Q: The target is the putative Se/S carrier protein-like domain-containing protein from Romboutsia.

Target sequence: MNEMYIVSFNSTHHAIRLDKLLGEASVRATTLPTPREITASCGISIRFLYEDIEKVKAILAENNIEYKGIYKIIRLENGTKEVENIG

Starting antibody Fv: VH: EVQLVESGGGLVKPGGSLRLSCAASGFTFDDYYFHWVRQTPEKRLEWVATIKYTESDVYFPDSVKGRFTISRDNAKNSLYLQMNSLRAEDTAVYYCARTSLKLNGGFVNIIVVWGQGTTVTVSS VL: DIVMTQTPLSLSVTPGQPASISCKSSQRIDIFDEYQFLNWYLQKPGQSPQLLIYYASNRASGVPDRFSGSGSGTDFTLKISRVEAEDVGVYYCMQNLEYPYTFGGGTKVEIK

The two are predicted to dock like this:
Amino acid sequence: MNEMYIVSFNSTHHAIRLDKLLGEASVRATTLPTPREITASCGISIRFLYEDIEKVKAILAENNIEYKGIYKIIRLENGTKEVENIG
Amino acid sequence: EVQLVESGGGLVKPGGSLRLSCAASGFTFDDYYFHWVRQTPEKRLEWVATIKYTESDVYFPDSVKGRFTISRDNAKNSLYLQMNSLRAEDTAVYYCARTSLKLNGGFVNIIVVWGQGTTVTVSS
Amino acid sequence: DIVMTQTPLSLSVTPGQPASISCKSSQRIDIFDEYQFLNWYLQKPGQSPQLLIYYASNRASGVPDRFSGSGSGTDFTLKISRVEAEDVGVYYCMQNLEYPYTFGGGTKVEIK
């Protein structure tokens, strides 16, 4: 699998809120540093499975969680990465 | 300062039960995941439990699954490990541990803070 | 389960000389070759483990720059450029990509 999906944040507070809510909804999530392709500064991202994207979007909206963006990251055959903002 | 202090270790016979406690201070307890990691007499480190933010979001290796329960009391800043049906191979020093959410400007899920440990001996 | 294999099991090092410890995982522990879920801990005599390196190559706060980590995928290395007396202890690698989290068997470092 050469793609992953993340929600990126500039705020620890909002990242923790999403992580808690995803756990309560039994959505599998992994915390990792925001990829450099998205920001040169420090940030937090939460990785989720694409099958859960509508749940993640709903939770973000229903709870007014501030976030930087939702991104799809694709690893190409030549080893480079493409980043697409998908929300 | 951040502190984790374990208690409740002791000598117990096989088939017995023991409850470990971990008192936390110096940080906002509610915002962190917690773990139990044990060190065997042979000095091997073994992860034995993780609790995220709720008691429904817990993880165990097969070696202790069904026998151990992890819980947290956010009002008391305390973490617990209930150990049942103990076996000789559960003999170890048990550490409670906390993840870091931010380390050198990055957000990570890394075990960073460790208590001093409490010793559990399971012997006839 | 992901098995973590450390070599050597022990090192005896002259003060001021370099040391190198290898950790190999039974399967890849990276995401996109970028996020290496490999951490290094030192347990000094009589102490709890302490974090040295996270995500394969990042030094934890307060860790001297003589410690460095490298590697990717399944092969990882911890290097100490000049071993000092305070570096004595047991070094463990650990993966946190997937449950169950697993540690290497440890490498004991001594001064000769």

A: Every structure and binding outcome here is a prediction, with no experiment behind it.

Q: Numbering each chain sequentially, what does VH D31E do?

A: Asp31 in CDR-H1 lies against target Ile16 and forms a salt bridge with Lys20. The candidate ties with the starting design, which remains the reference. Glutamate keeps the Ile16 contact but loses the bridge, suggesting that this charge pair matters little.

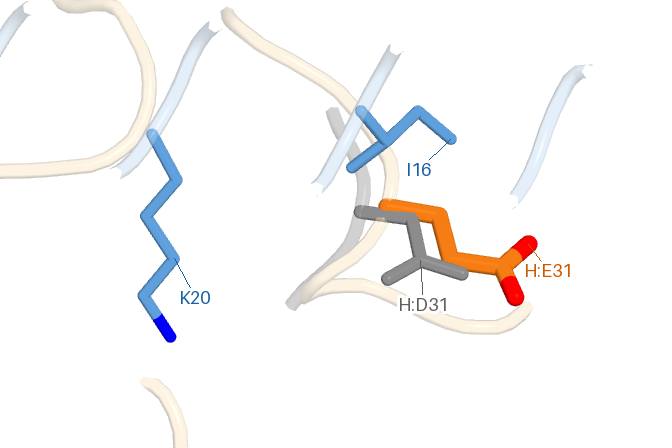
VH D31E near target Ile16 and Lys20, with the old side chain gray, the new one orange and target residues blue. These views use one predicted model apiece and draw its polar contacts as dashes; the text counts only contacts that most of the models share.

Q: What about VH G106K, in CDR-H3?

A: Gly106 only grazes target Cys42. The mutation is expected to be neutral. Lysine finds no lasting partner, so its charge probably goes unused.

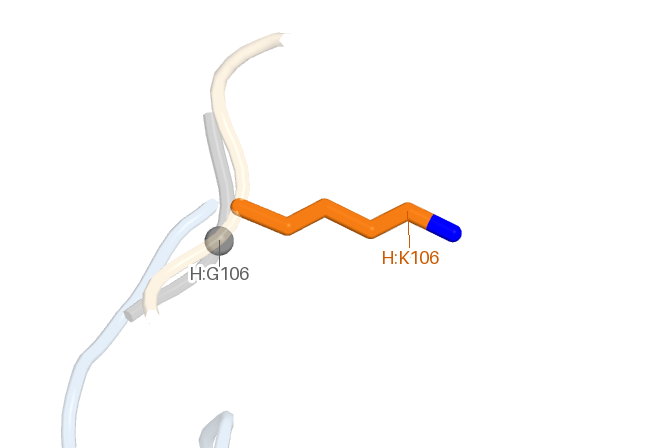
VH G106K, with no target residue near enough to draw.

Q: And VL F32T?

A: Phe32 in CDR-L1 rests against target Asn2, Glu3, Met4, Ile73, Arg75 and Lys81, with a backbone hydrogen bond to Arg75. The score hardly moves. Threonine retains only Glu3, and the contacts do not explain why that loss is tolerated.

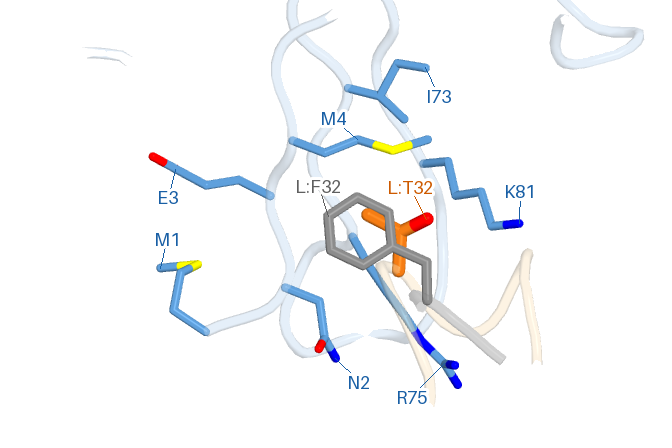
VL F32T among target Glu3, Met4, Ile73, Arg75 and Lys81.

Q: How does VH Y53W fare?

A: Tyr53 in CDR-H2 covers Ile16, Asp19 and Lys20 on a target helix. This candidate is level with the reference. Tryptophan keeps those contacts and adds a hydrogen bond to Asp19, so either aromatic side chain seems to serve.

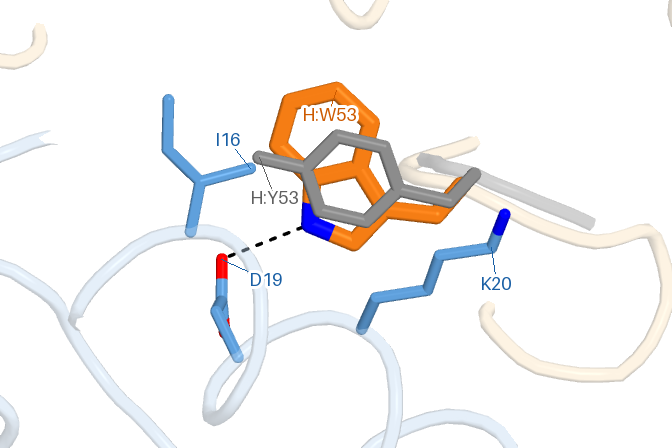
VH Y53W beside target Ile16, Asp19 and Lys20.

Q: What happens with VL Y55R?

A: Tyr55 in CDR-L2 leans on target Pro33. Predicted binding stays much the same. Arginine also reaches Pro33, its long chain perhaps standing in for the ring.

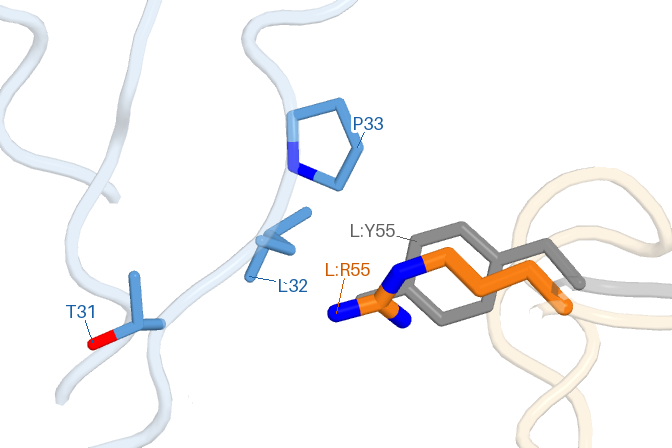
VL Y55R near target Thr31, Leu32 and Pro33.

Q: And VH F107I?

A: Phe107 in CDR-H3 touches target Thr12, Gly43 and Ile44. The mutation is expected neither to help nor to hurt. Isoleucine makes no consistent contact, which suggests that the ring contributes little.

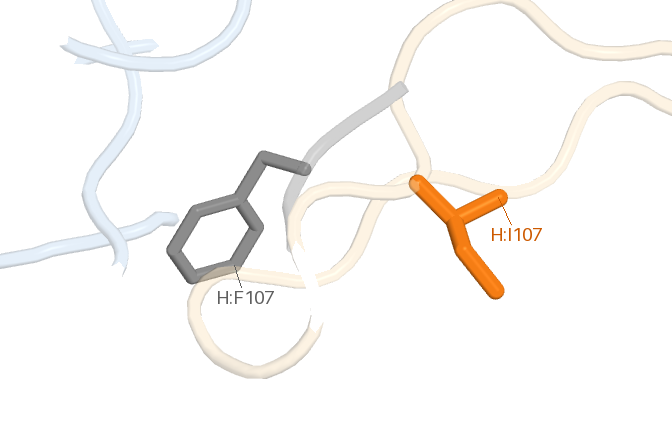
VH F107I, with the old binder overlaid on the new pose and no target residue close enough to show.

Q: What does VL I31L change?

A: Ile31 in CDR-L1 sits against target Arg47. By the score, it is a draw. Leucine keeps Arg47 and reaches target Met4, while VL Phe32 loses its backbone hydrogen bond to target Arg75, possibly offsetting the gain.

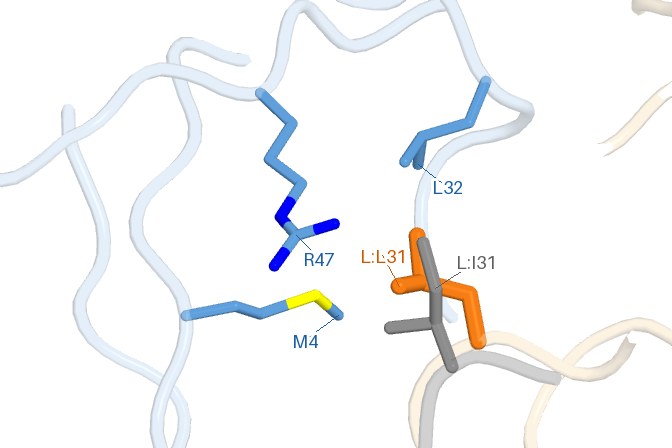
VL I31L with target Met4, Leu32 and Arg47.

Q: What about VH Y53R?

A: The reference still has Tyr53 across target Ile16, Asp19 and Lys20. This mutation is expected to hurt and is dropped. Arginine touches Ile16 and Lys20 but loses Asp19, despite their opposite charges. Packing against Asp19 may matter more here than charge.

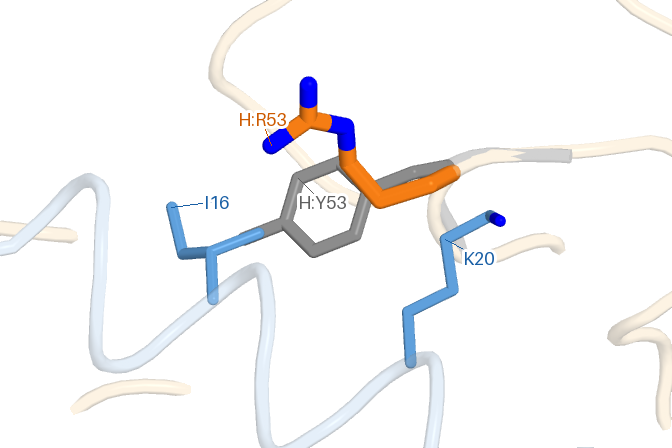
VH Y53R near target Ile16 and Lys20, with the old binder overlaid on the new pose.

Q: How does VH D31S compare?

A: Asp31 touches target Ile16 and pairs with Lys20. The candidate matches the reference. Serine merely brushes Ile16 and has no salt bridge, again implying that the bridge is dispensable.

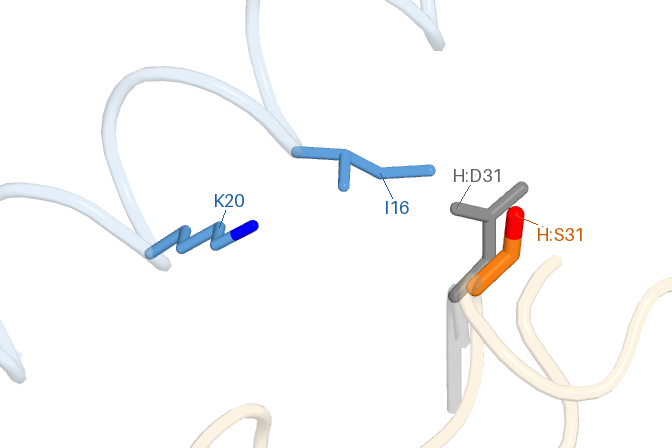
VH D31S beside target Ile16 and Lys20.

Q: And VH T54V?

A: Thr54 in CDR-H2 rests on target Glu24. This candidate is superior by the score and becomes the reference. Valine replaces a hydroxyl with a methyl and covers target Gly23 as well as Glu24, plausibly fitting the helix surface that glycine leaves open.

Shifts elsewhere may also count. VL Tyr35 gains a hydrogen bond to the backbone of target Thr34, while VH Phe107 leaves target Thr12, VL Ile31 leaves target Arg47, and VL Phe32 loses its hydrogen bond to target Arg75.

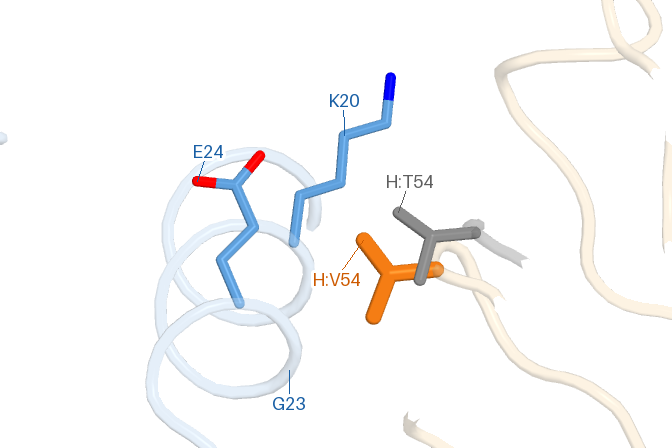
VH T54V near target Lys20, Gly23 and Glu24.

Q: With Val54 in place, what does VH F107Y do?

A: Phe107 now touches only target Ile44. No real change is expected. Tyrosine keeps that contact, and its hydroxyl apparently adds little.

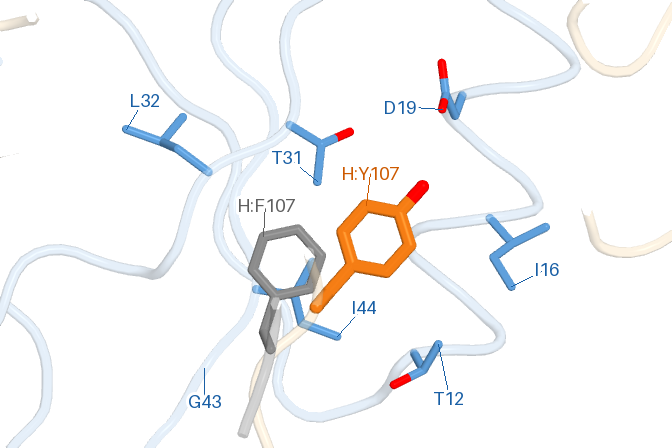
VH F107Y with surrounding target residues, including Thr12, Gly43 and Ile44.

Q: What about VL F32M?

A: In this reference, Phe32 contacts target Met1 through Met4, Ile73, Arg75 and Lys81, with a backbone hydrogen bond to Lys81. The mutation is expected to help and joins VH T54V in the reference.

Methionine settles against target Met4, Ile73, Ile74, Arg75 and Lys81. Its neighbors also gain packing, VL Ile31 with target Arg47 and VL Asp33 with target Arg75, although the hydrogen bond to target Thr34 disappears. A long, flexible, nonpolar side chain may fit these strands better than a rigid ring or a short threonine.

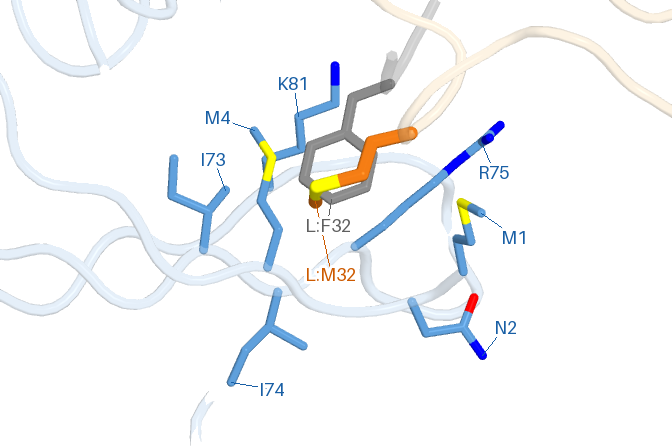
VL F32M among target Met4, Ile73, Ile74, Arg75 and Lys81.

Q: How does VH Y53L fare?

A: Tyr53 still spans target Ile16, Asp19 and Lys20. By the score the candidate is superior, so leucine is carried forward too. It gives up Ile16 but holds Asp19 and Lys20, and VH Val54 now also reaches Lys20. The smaller side chain may let the loop sit more snugly, even though VH Asp57 comes near the similarly charged target Asp19.

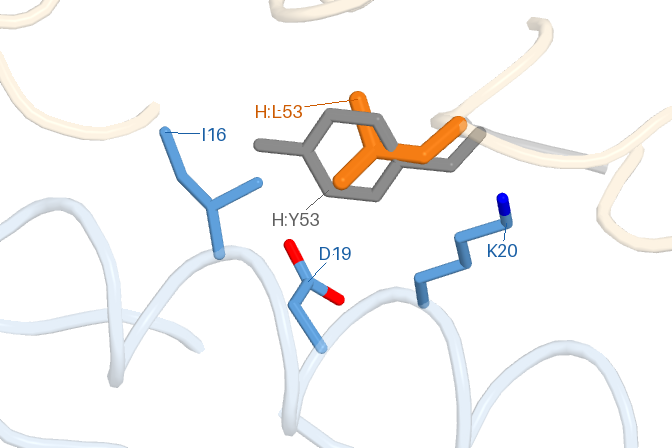
VH Y53L beside target Ile16, Asp19 and Lys20.

Q: And VH L53P?

A: Leu53 lies against target Asp19 and Lys20. The mutation is expected to hurt badly, so leucine stays. Proline keeps only Lys20, and VH Asp57 leaves target Gly23. As with arginine, the Asp19 packing is lost, and proline may also distort the loop. A restored salt bridge between VH Asp31 and target Lys20 does not compensate.

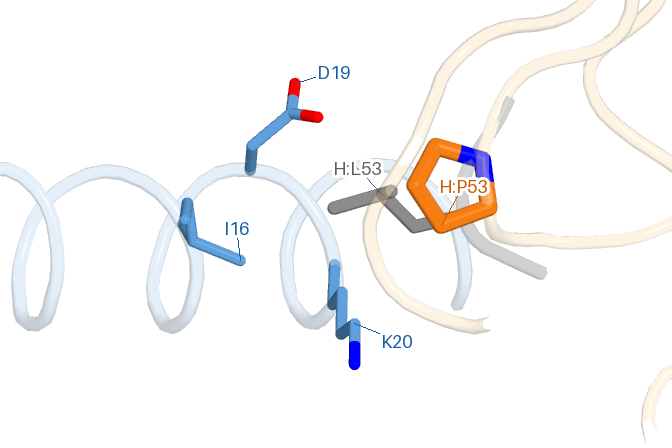
VH L53P near target Ile16, Asp19 and Lys20.

Q: What happens with VH Y33R?

A: Tyr33 in CDR-H1 presses against target Asp19 and hydrogen-bonds to it. The candidate is far inferior by the score and is set aside. Arginine makes a salt bridge with Asp19 and a hydrogen bond to target Thr31, which look favorable. Perhaps they cannot repay the lost ring packing and the cost of taking a charge out of water.

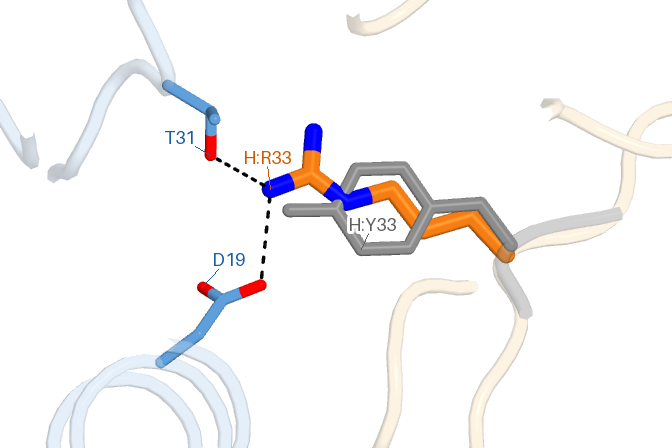
VH Y33R with target Asp19 and Thr31.

Q: What about VH K52E?

A: Lys52 in CDR-H2 donates a hydrogen bond to the backbone of target Ala29. This mutation is expected to hurt greatly, and the reference stands. Glutamate loses that bond and puts a negative charge near target Asp19, which probably repels the loop. VH Asp57 also loses touch with target Gly23.

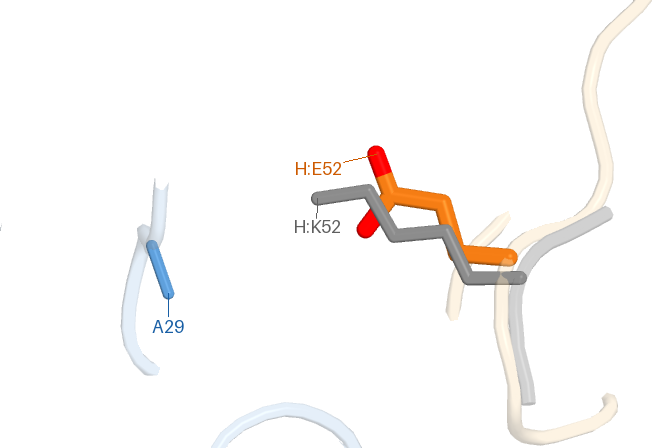
VH K52E beside target Ala29.

Q: Which design comes out best overall?

A: The one carrying VH T54V, VH Y53L and VL F32M. It is far superior to the start by the score, and its interface is predicted with confidence.

Final sequence: VH: EVQLVESGGGLVKPGGSLRLSCAASGFTFDDYYFHWVRQTPEKRLEWVATIKLVESDVYFPDSVKGRFTISRDNAKNSLYLQMNSLRAEDTAVYYCARTSLKLNGGFVNIIVVWGQGTTVTVSS VL: DIVMTQTPLSLSVTPGQPASISCKSSQRIDIMDEYQFLNWYLQKPGQSPQLLIYYASNRASGVPDRFSGSGSGTDFTLKISRVEAEDVGVYYCMQNLEYPYTFGGGTKVEIK

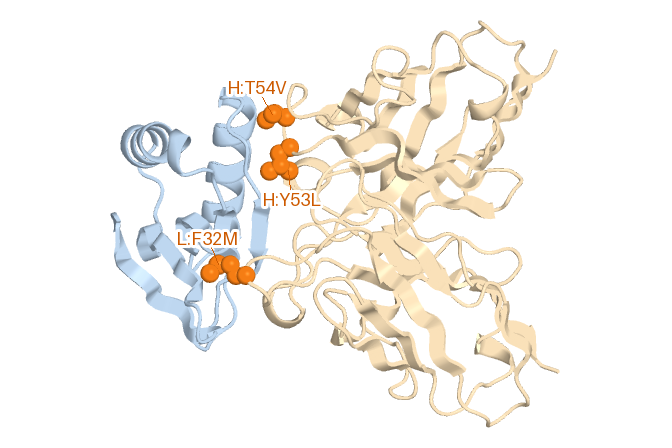
The whole final complex, with the target pale blue, the binder pale orange and the mutated side chains as orange spheres.

Q: What does this target want from a binder?

A: The predictions favor well-fitted nonpolar side chains on two patches. At the target helix around Asp19, they prefer VH Leu53 and Val54, alongside VH Tyr33 for packing and hydrogen bonding to Asp19 and VH Lys52 as a donor to the target's Ala29 backbone. On the target strands around Met4 and Ile73, they prefer flexible VL Met32. Nearby, VL Asp33 and Glu34 pair with target Arg75 and Lys81, and VL Tyr35 hydrogen-bonds to the backbone of target Pro33, though no candidate tests those residues.

VH positions 31, 106 and 107 and VL positions 31 and 55 tolerate the mutations tried. The predictions disfavor proline or arginine at VH 53, glutamate at VH 52, and trading VH Tyr33 for arginine, even when that buys a salt bridge.